Biochemist: The target is a bacterial transcriptional coactivator p15 (PC4) C-terminal domain-containing protein.

Target sequence: MSKPEITFKAGAVRASVFKNIIISNGKSLTLPKVALEVRYKDNKTGQWKGTNSLSINDIPKAILALQQAYEYLTTKKDSSDNTGNNYTSQ

Starting minibinder: MSEDEREIEALFKEFADAIDNGDVEGMRRALRKIADRLVRLAERKGMSPVQRMFVRLMAEIVRSAADNVDPEQARSIFEALRRFFERIRRSS

The predicted pose of the binder on its target:
């Protein structure tokens, strides 16, 4: 899975939602996964970088971003969940 | 009401009391207890895979908060954790 389905941002904190497809007992299952990342600018290179390490100031923002991702995954999606099926008909 | 929910509510009270008293060691202790309890909650049968994933992630964040307690952010952490737990409870 190379691209997230959706990303929730709170300041520099990002919670990205992925849908992984796994094979279990010969059946295909969709398994959601969340990745938490903090973006910062490296003072030495001037480049934006990501880290999984949270500073103290990031913790409330991480909780907020995770809560938004949780609500996204636990709220039923009545539409758009199968948009990939139409992608190949062209 | 489950016994786990009652225990977590007691820990939230412990954390809130520590915040009100400016008791940094109390804040650290309460947060570590909350993190430990969240780990046990994530291992309960009947918890959905999505709920388990988020409870485990939150436990890691809370443990990080306990390791480096910032009294200026403690109230915000408390409110965010309370909101998260309320959401988990309603979703079960």

All structures and outcomes here are predictions, with no measured affinities behind them.

What does A65→L + R83→Q do to the starting binder?

Structural biologist: Predicted affinity falls. Binder A65 sits against target I59, and R83 against target Q67, but the variant has no reliable pose. Leucine may crowd a spot that suits alanine, though either mutation could be responsible. The starting design remains the parent.

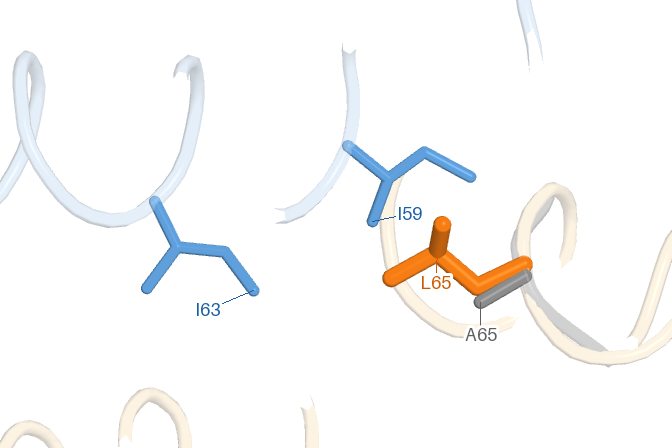
A65→L overlaid on the parent's pose, with the old side chain gray, the new one orange, and target I59 and I63 blue. These views use one predicted model apiece and draw its polar contacts as dashes; only those that persist from model to model count as bonds in the text.

Biochemist: How about F84→P + I88→L?

Structural biologist: It is inferior by the score. In the parent's helix 4, F84 grazes target Q67 and I88 rests on target Y70. The new contacts are uncertain; trading a large ring for proline might disturb this part of the helix.

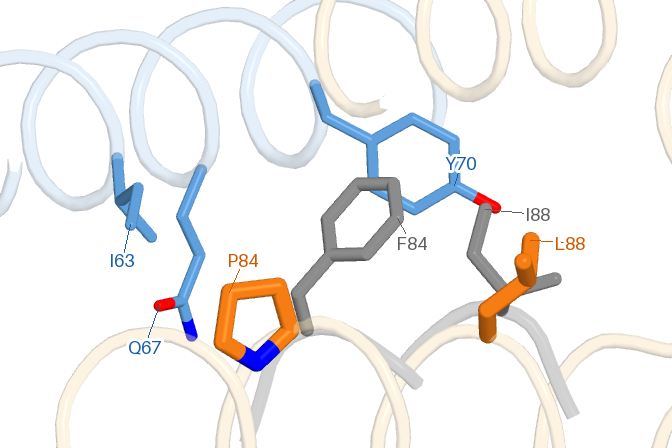
F84→P + I88→L, with target I63, Q67 and Y70.

Biochemist: And F54→Y + Q73→M?

Structural biologist: That is expected to be a weaker binder. F54, in helix 3, nestles among target V34, L66, A69, Y70 and L73, while Q73 hydrogen-bonds to target N57. No dependable pose emerges, but a hydroxyl could be costly in that greasy pocket.

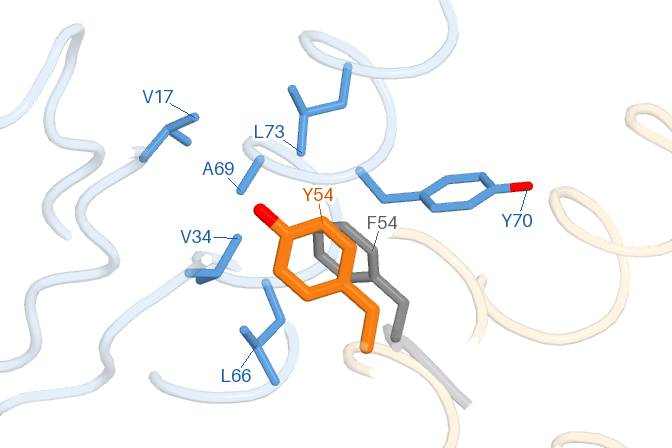
F54→Y on the parent's pose, among target V34, L66, A69, Y70 and L73.

Biochemist: What happens with I61→V + R87→E?

Structural biologist: Predicted affinity is lower. Binder I61 touches target A62 and I63, and R87 forms a salt bridge with target E71. With the variant's placement unclear, I can only infer that valine fills less space or that E71 repels glutamate.

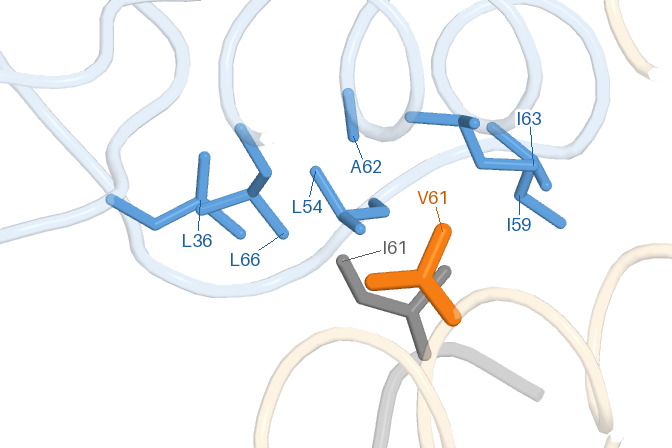
I61→V, with target I59, A62, I63 and L66.

Biochemist: What about L57→Y + R87→L?

Structural biologist: Predicted affinity is about level, so the parent stays. Binder Y57 keeps target L66 and trades V34 for L36, hydrogen-bonding to its backbone. L87 loses the salt bridge and lies against target Q67 and Y70. Gain and loss may cancel, or both may be small.

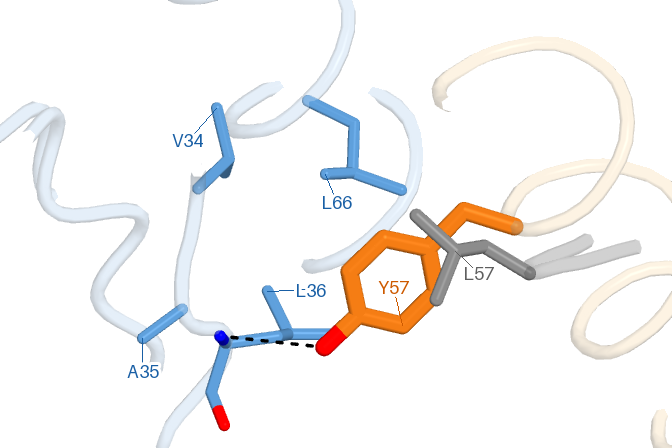
L57→Y, with target V34, A35, L36 and L66.

Biochemist: How does L81→Y + R83→Y fare?

Structural biologist: By the score, it is inferior. The parent's L81 meets target I63, and its R83 meets target Q67. Neither tyrosine can be placed reliably, although a bulky, polar-tipped ring may fit poorly beside I63.

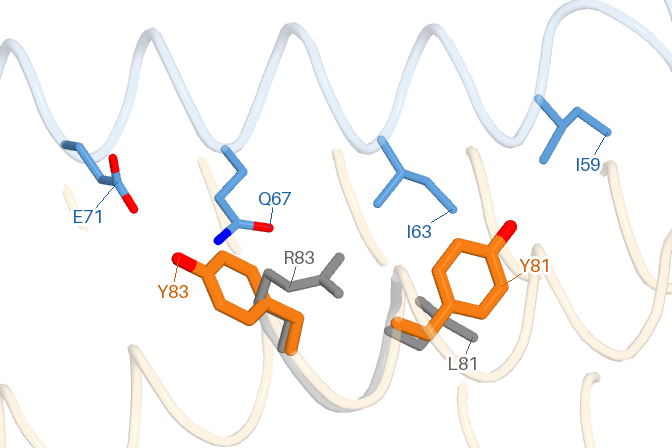
L81→Y + R83→Y on the parent's pose, with target I59, I63, Q67 and E71.

Biochemist: And L57→F + I61→N + A80→L + I88→L?

Structural biologist: Predicted affinity falls. The original residues cover a largely hydrophobic stripe of target V34, A62, I63, L66 and Y70. The variant's pose is unresolved; polar asparagine facing that stripe is one plausible cause among four mutations.

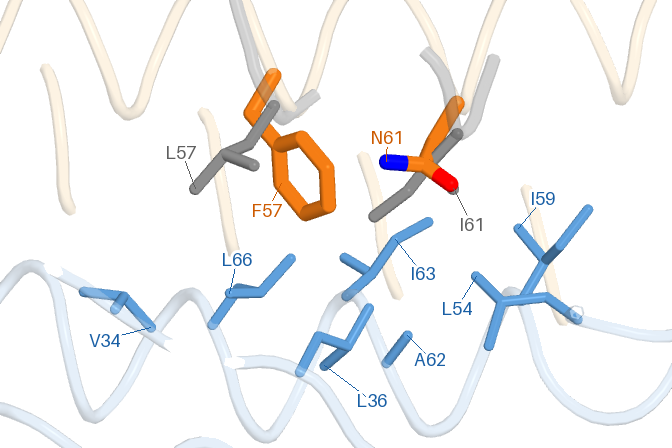
L57→F + I61→N, with target V34, L36, A62, I63 and L66.

Biochemist: What comes of M53→W + A65→L + Q73→Y + A80→Y?

Structural biologist: A weaker binder is expected. In the parent, M53 lies on the target's strand at K33 and V34, while the others meet its helical residues N57, I59, P60 and I63. Every replacement is larger, suggesting crowding, but there is no trustworthy pose to check.

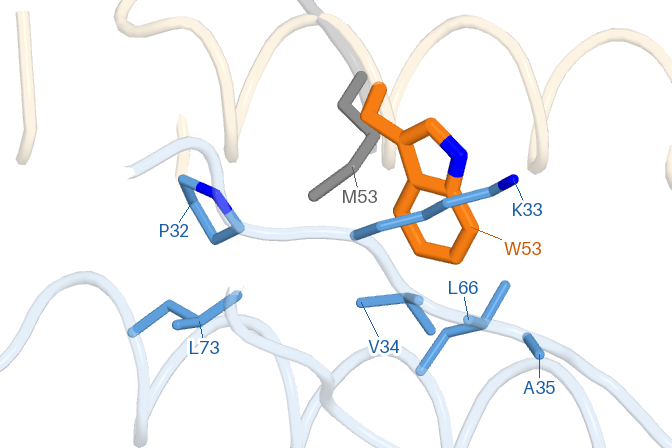
M53→W on the parent's pose, with target P32, K33 and V34.

Biochemist: And F54→W + L81→F?

Structural biologist: Its predicted affinity is lower. Binder F54 occupies the pocket between target V34 and Y70, and L81 touches target I63. The new contacts are unknown, but both replacements are hydrophobic, so I suspect size or shape.

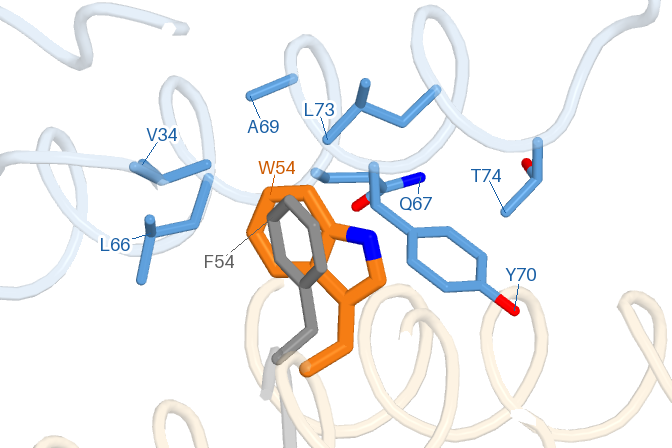
F54→W on the parent's pose, with target V34, L66, Y70 and L73.

Biochemist: What does L81→M + F84→H give?

Structural biologist: A design that is inferior by the score. The parent's L81 contacts target I63, and its F84 only brushes target Q67. Those modest contacts don't explain the drop, and the variant has no clear placement.

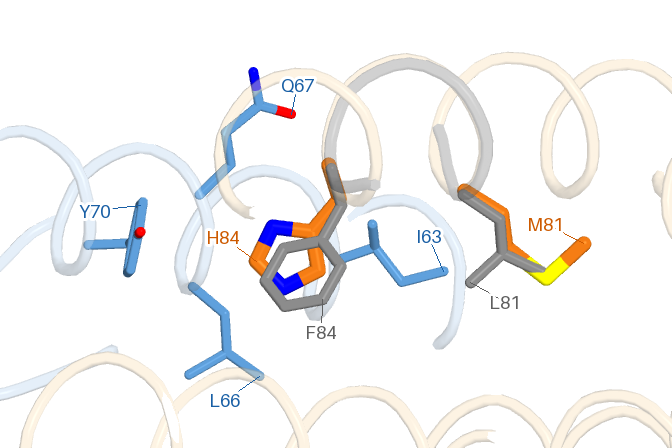
L81→M + F84→H on the parent's pose, with target I63, L66, Q67 and Y70.

Biochemist: How does the round with Q73→N + S76→P go?

Structural biologist: Predicted affinity rises, and this becomes the parent. Binder residue 73 leaves target P60 and its hydrogen bond with N57 to rest on I56. P76 settles against target P60, which serine hardly reaches. Elsewhere, binder Q51 gains a hydrogen bond to target Y70, I61 shifts from target A62 to I59, and I77 picks up target I56 as binder D70 releases it. Proline is often tolerated near a helix's start and may help reseat helix 4, but neither mutation is tested alone.

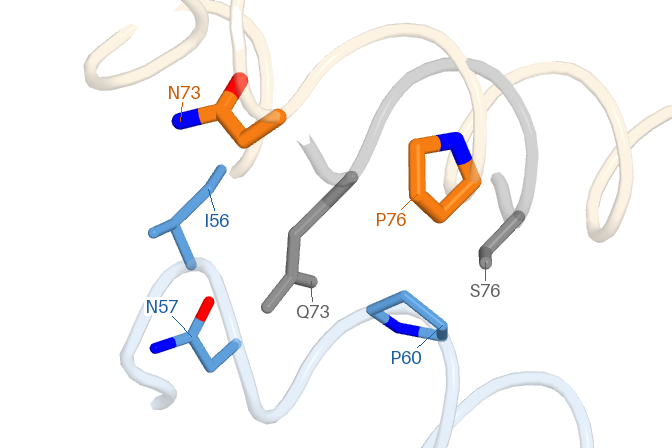
Q73→N + S76→P, with target I56, N57 and P60.

Biochemist: On that parent, what does N68→Q + I88→D do?

Structural biologist: It roughly ties by the score and isn't kept. Binder Q68 still touches target I56, adding S55 and hydrogen bonds to the backbone of L54 and I56. Residue 88 switches from packing against target Y70 to hydrogen-bonding with it, while binder Q51 loses Y70 altogether. The new bonds may merely offset the losses.

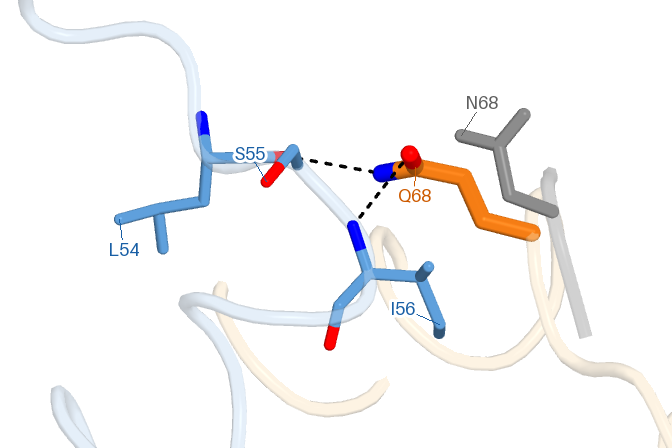
N68→Q, with target L54, S55 and I56.

Biochemist: And M53→A alone?

Structural biologist: Predicted affinity falls sharply. In this parent, M53 lies across target P32 and K33; with alanine, no convincing pose remains. This single mutation shows that the side chain matters to the prediction, probably because a methyl group cannot reach the strand.

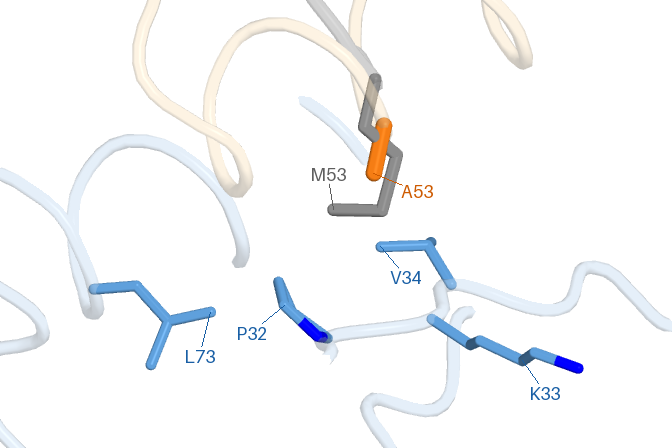
M53→A, with target P32, K33, V34 and L73.

Biochemist: What about I77→M + L81→E + F84→N + R87→K?

Structural biologist: That is expected to be a much weaker binder. I77 covers target I56, I59 and P60, while binder L81, F84 and R87 line target I63, Q67 and E71. The variant cannot be positioned with confidence. Charge and polarity on this hydrophobic face of helix 4 are likely culprits, though the effects can't be separated.

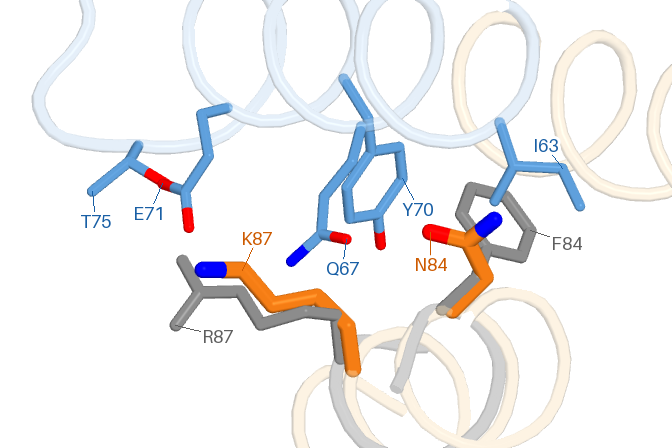
F84→N + R87→K on the parent's pose, with target I63, Q67, Y70 and E71.

Biochemist: And M58→L alone?

Structural biologist: Predicted affinity is far higher, making this the new parent. Leucine touches target I63 just as methionine does, but binder F84 now reaches target I63 and L66, while L81 loses I63. I infer that the shorter, branched side chain lets its neighbours fit better against the target helix.

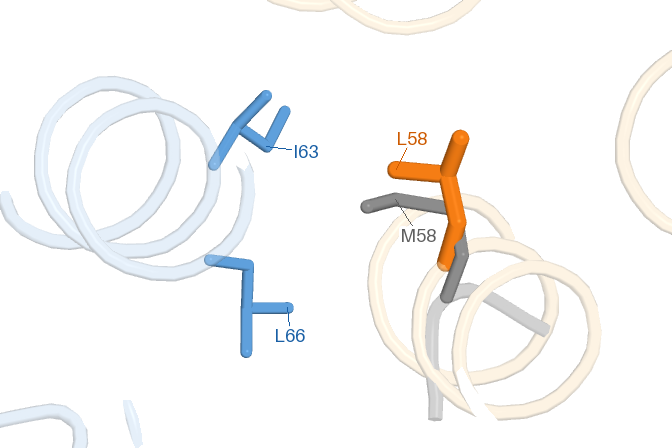
M58→L, with target I63 and L66.

Biochemist: How does P71→K + R87→L + I88→L + S91→T compare?

Structural biologist: Predicted affinity is essentially unchanged, and the parent stays. Binder loop position 71 has no lasting target contact either way. L87 gives up the salt bridge but touches target Q67, Y70 and E71. L88 keeps the packing against target Y70, and T91 keeps the hydrogen bond. Again the salt bridge looks dispensable.

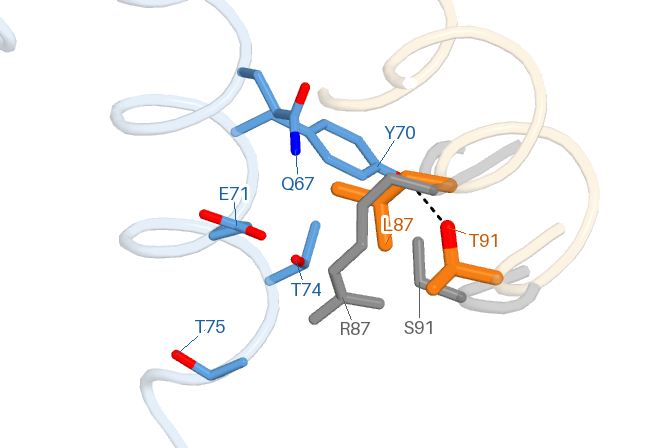
R87→L + S91→T, with target Q67, Y70 and E71.

Biochemist: And E7→A + L57→M + A80→P + S91→T?

Structural biologist: It is superior by the score and is carried forward. Flexible M57 keeps target V34 and L66 and adds L36. P80 retains target I63 and exchanges P60 for L64. T91 preserves the hydrogen bond to target Y70, and binder position 7 stays off the interface. Binder L81 regains target I63 as L58 loses it, and P76 leaves target P60. Broader hydrophobic coverage may explain the gain, but no single mutation can take the credit.

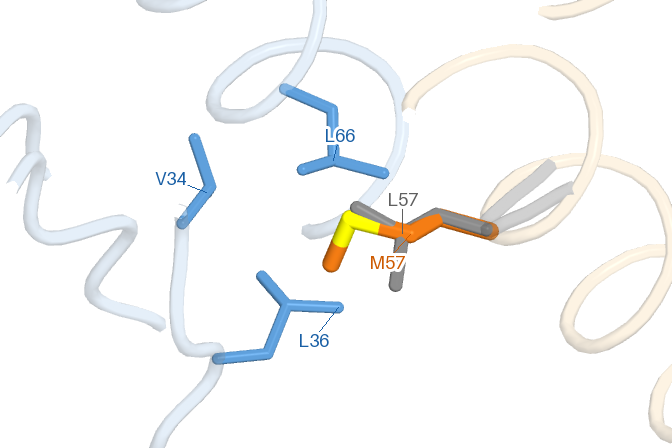
L57→M, with target V34, L36 and L66.

Biochemist: Which design is best overall?

Structural biologist: That one, with a confidently modelled interface and far higher predicted affinity than the start. It carries E7→A + L57→M + M58→L + Q73→N + S76→P + A80→P + S91→T.

Final sequence: MSEDERAIEALFKEFADAIDNGDVEGMRRALRKIADRLVRLAERKGMSPVQRMFVRMLAEIVRSAADNVDPENARPIFEPLRRFFERIRRTS

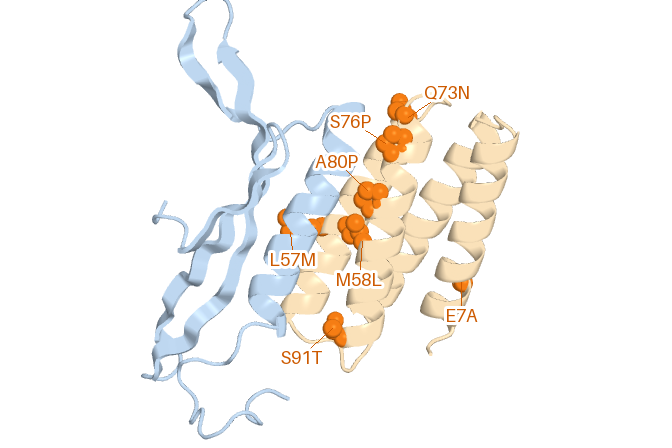
The final complex, with the target pale blue, the binder pale orange, and side chains that differ from the start as orange spheres.

Biochemist: So what does this target want from a binder?

Structural biologist: The predictions favor two helices laying closely fitted hydrophobic side chains along target I56 to L73 and the neighbouring strand. On binder helix 3, that means a long side chain such as methionine at 53, phenylalanine at 54 in the pocket beside target Y70, methionine at 57, isoleucine at 61 and a small residue at 65. Keeping M53 and placing leucine at 58 have the clearest support, although L58 ends without a direct target contact and may act through its neighbours.

On helix 4, they favor nonpolar I77, L81 and F84, with N73, P76 and P80 supported only in combination. The edge around target Y70 and E71 is more forgiving, accepting arginine or leucine at binder 87, several chemistries at 88, and serine or threonine at 91.

They disfavor trimming M53 to alanine. Less certainly, because those mutations come in groups, they argue against larger rings at 54, extra bulk at 65 or 81, polar residues at 61, 81 or 84, proline at 84, and a negative charge at 87 facing target E71.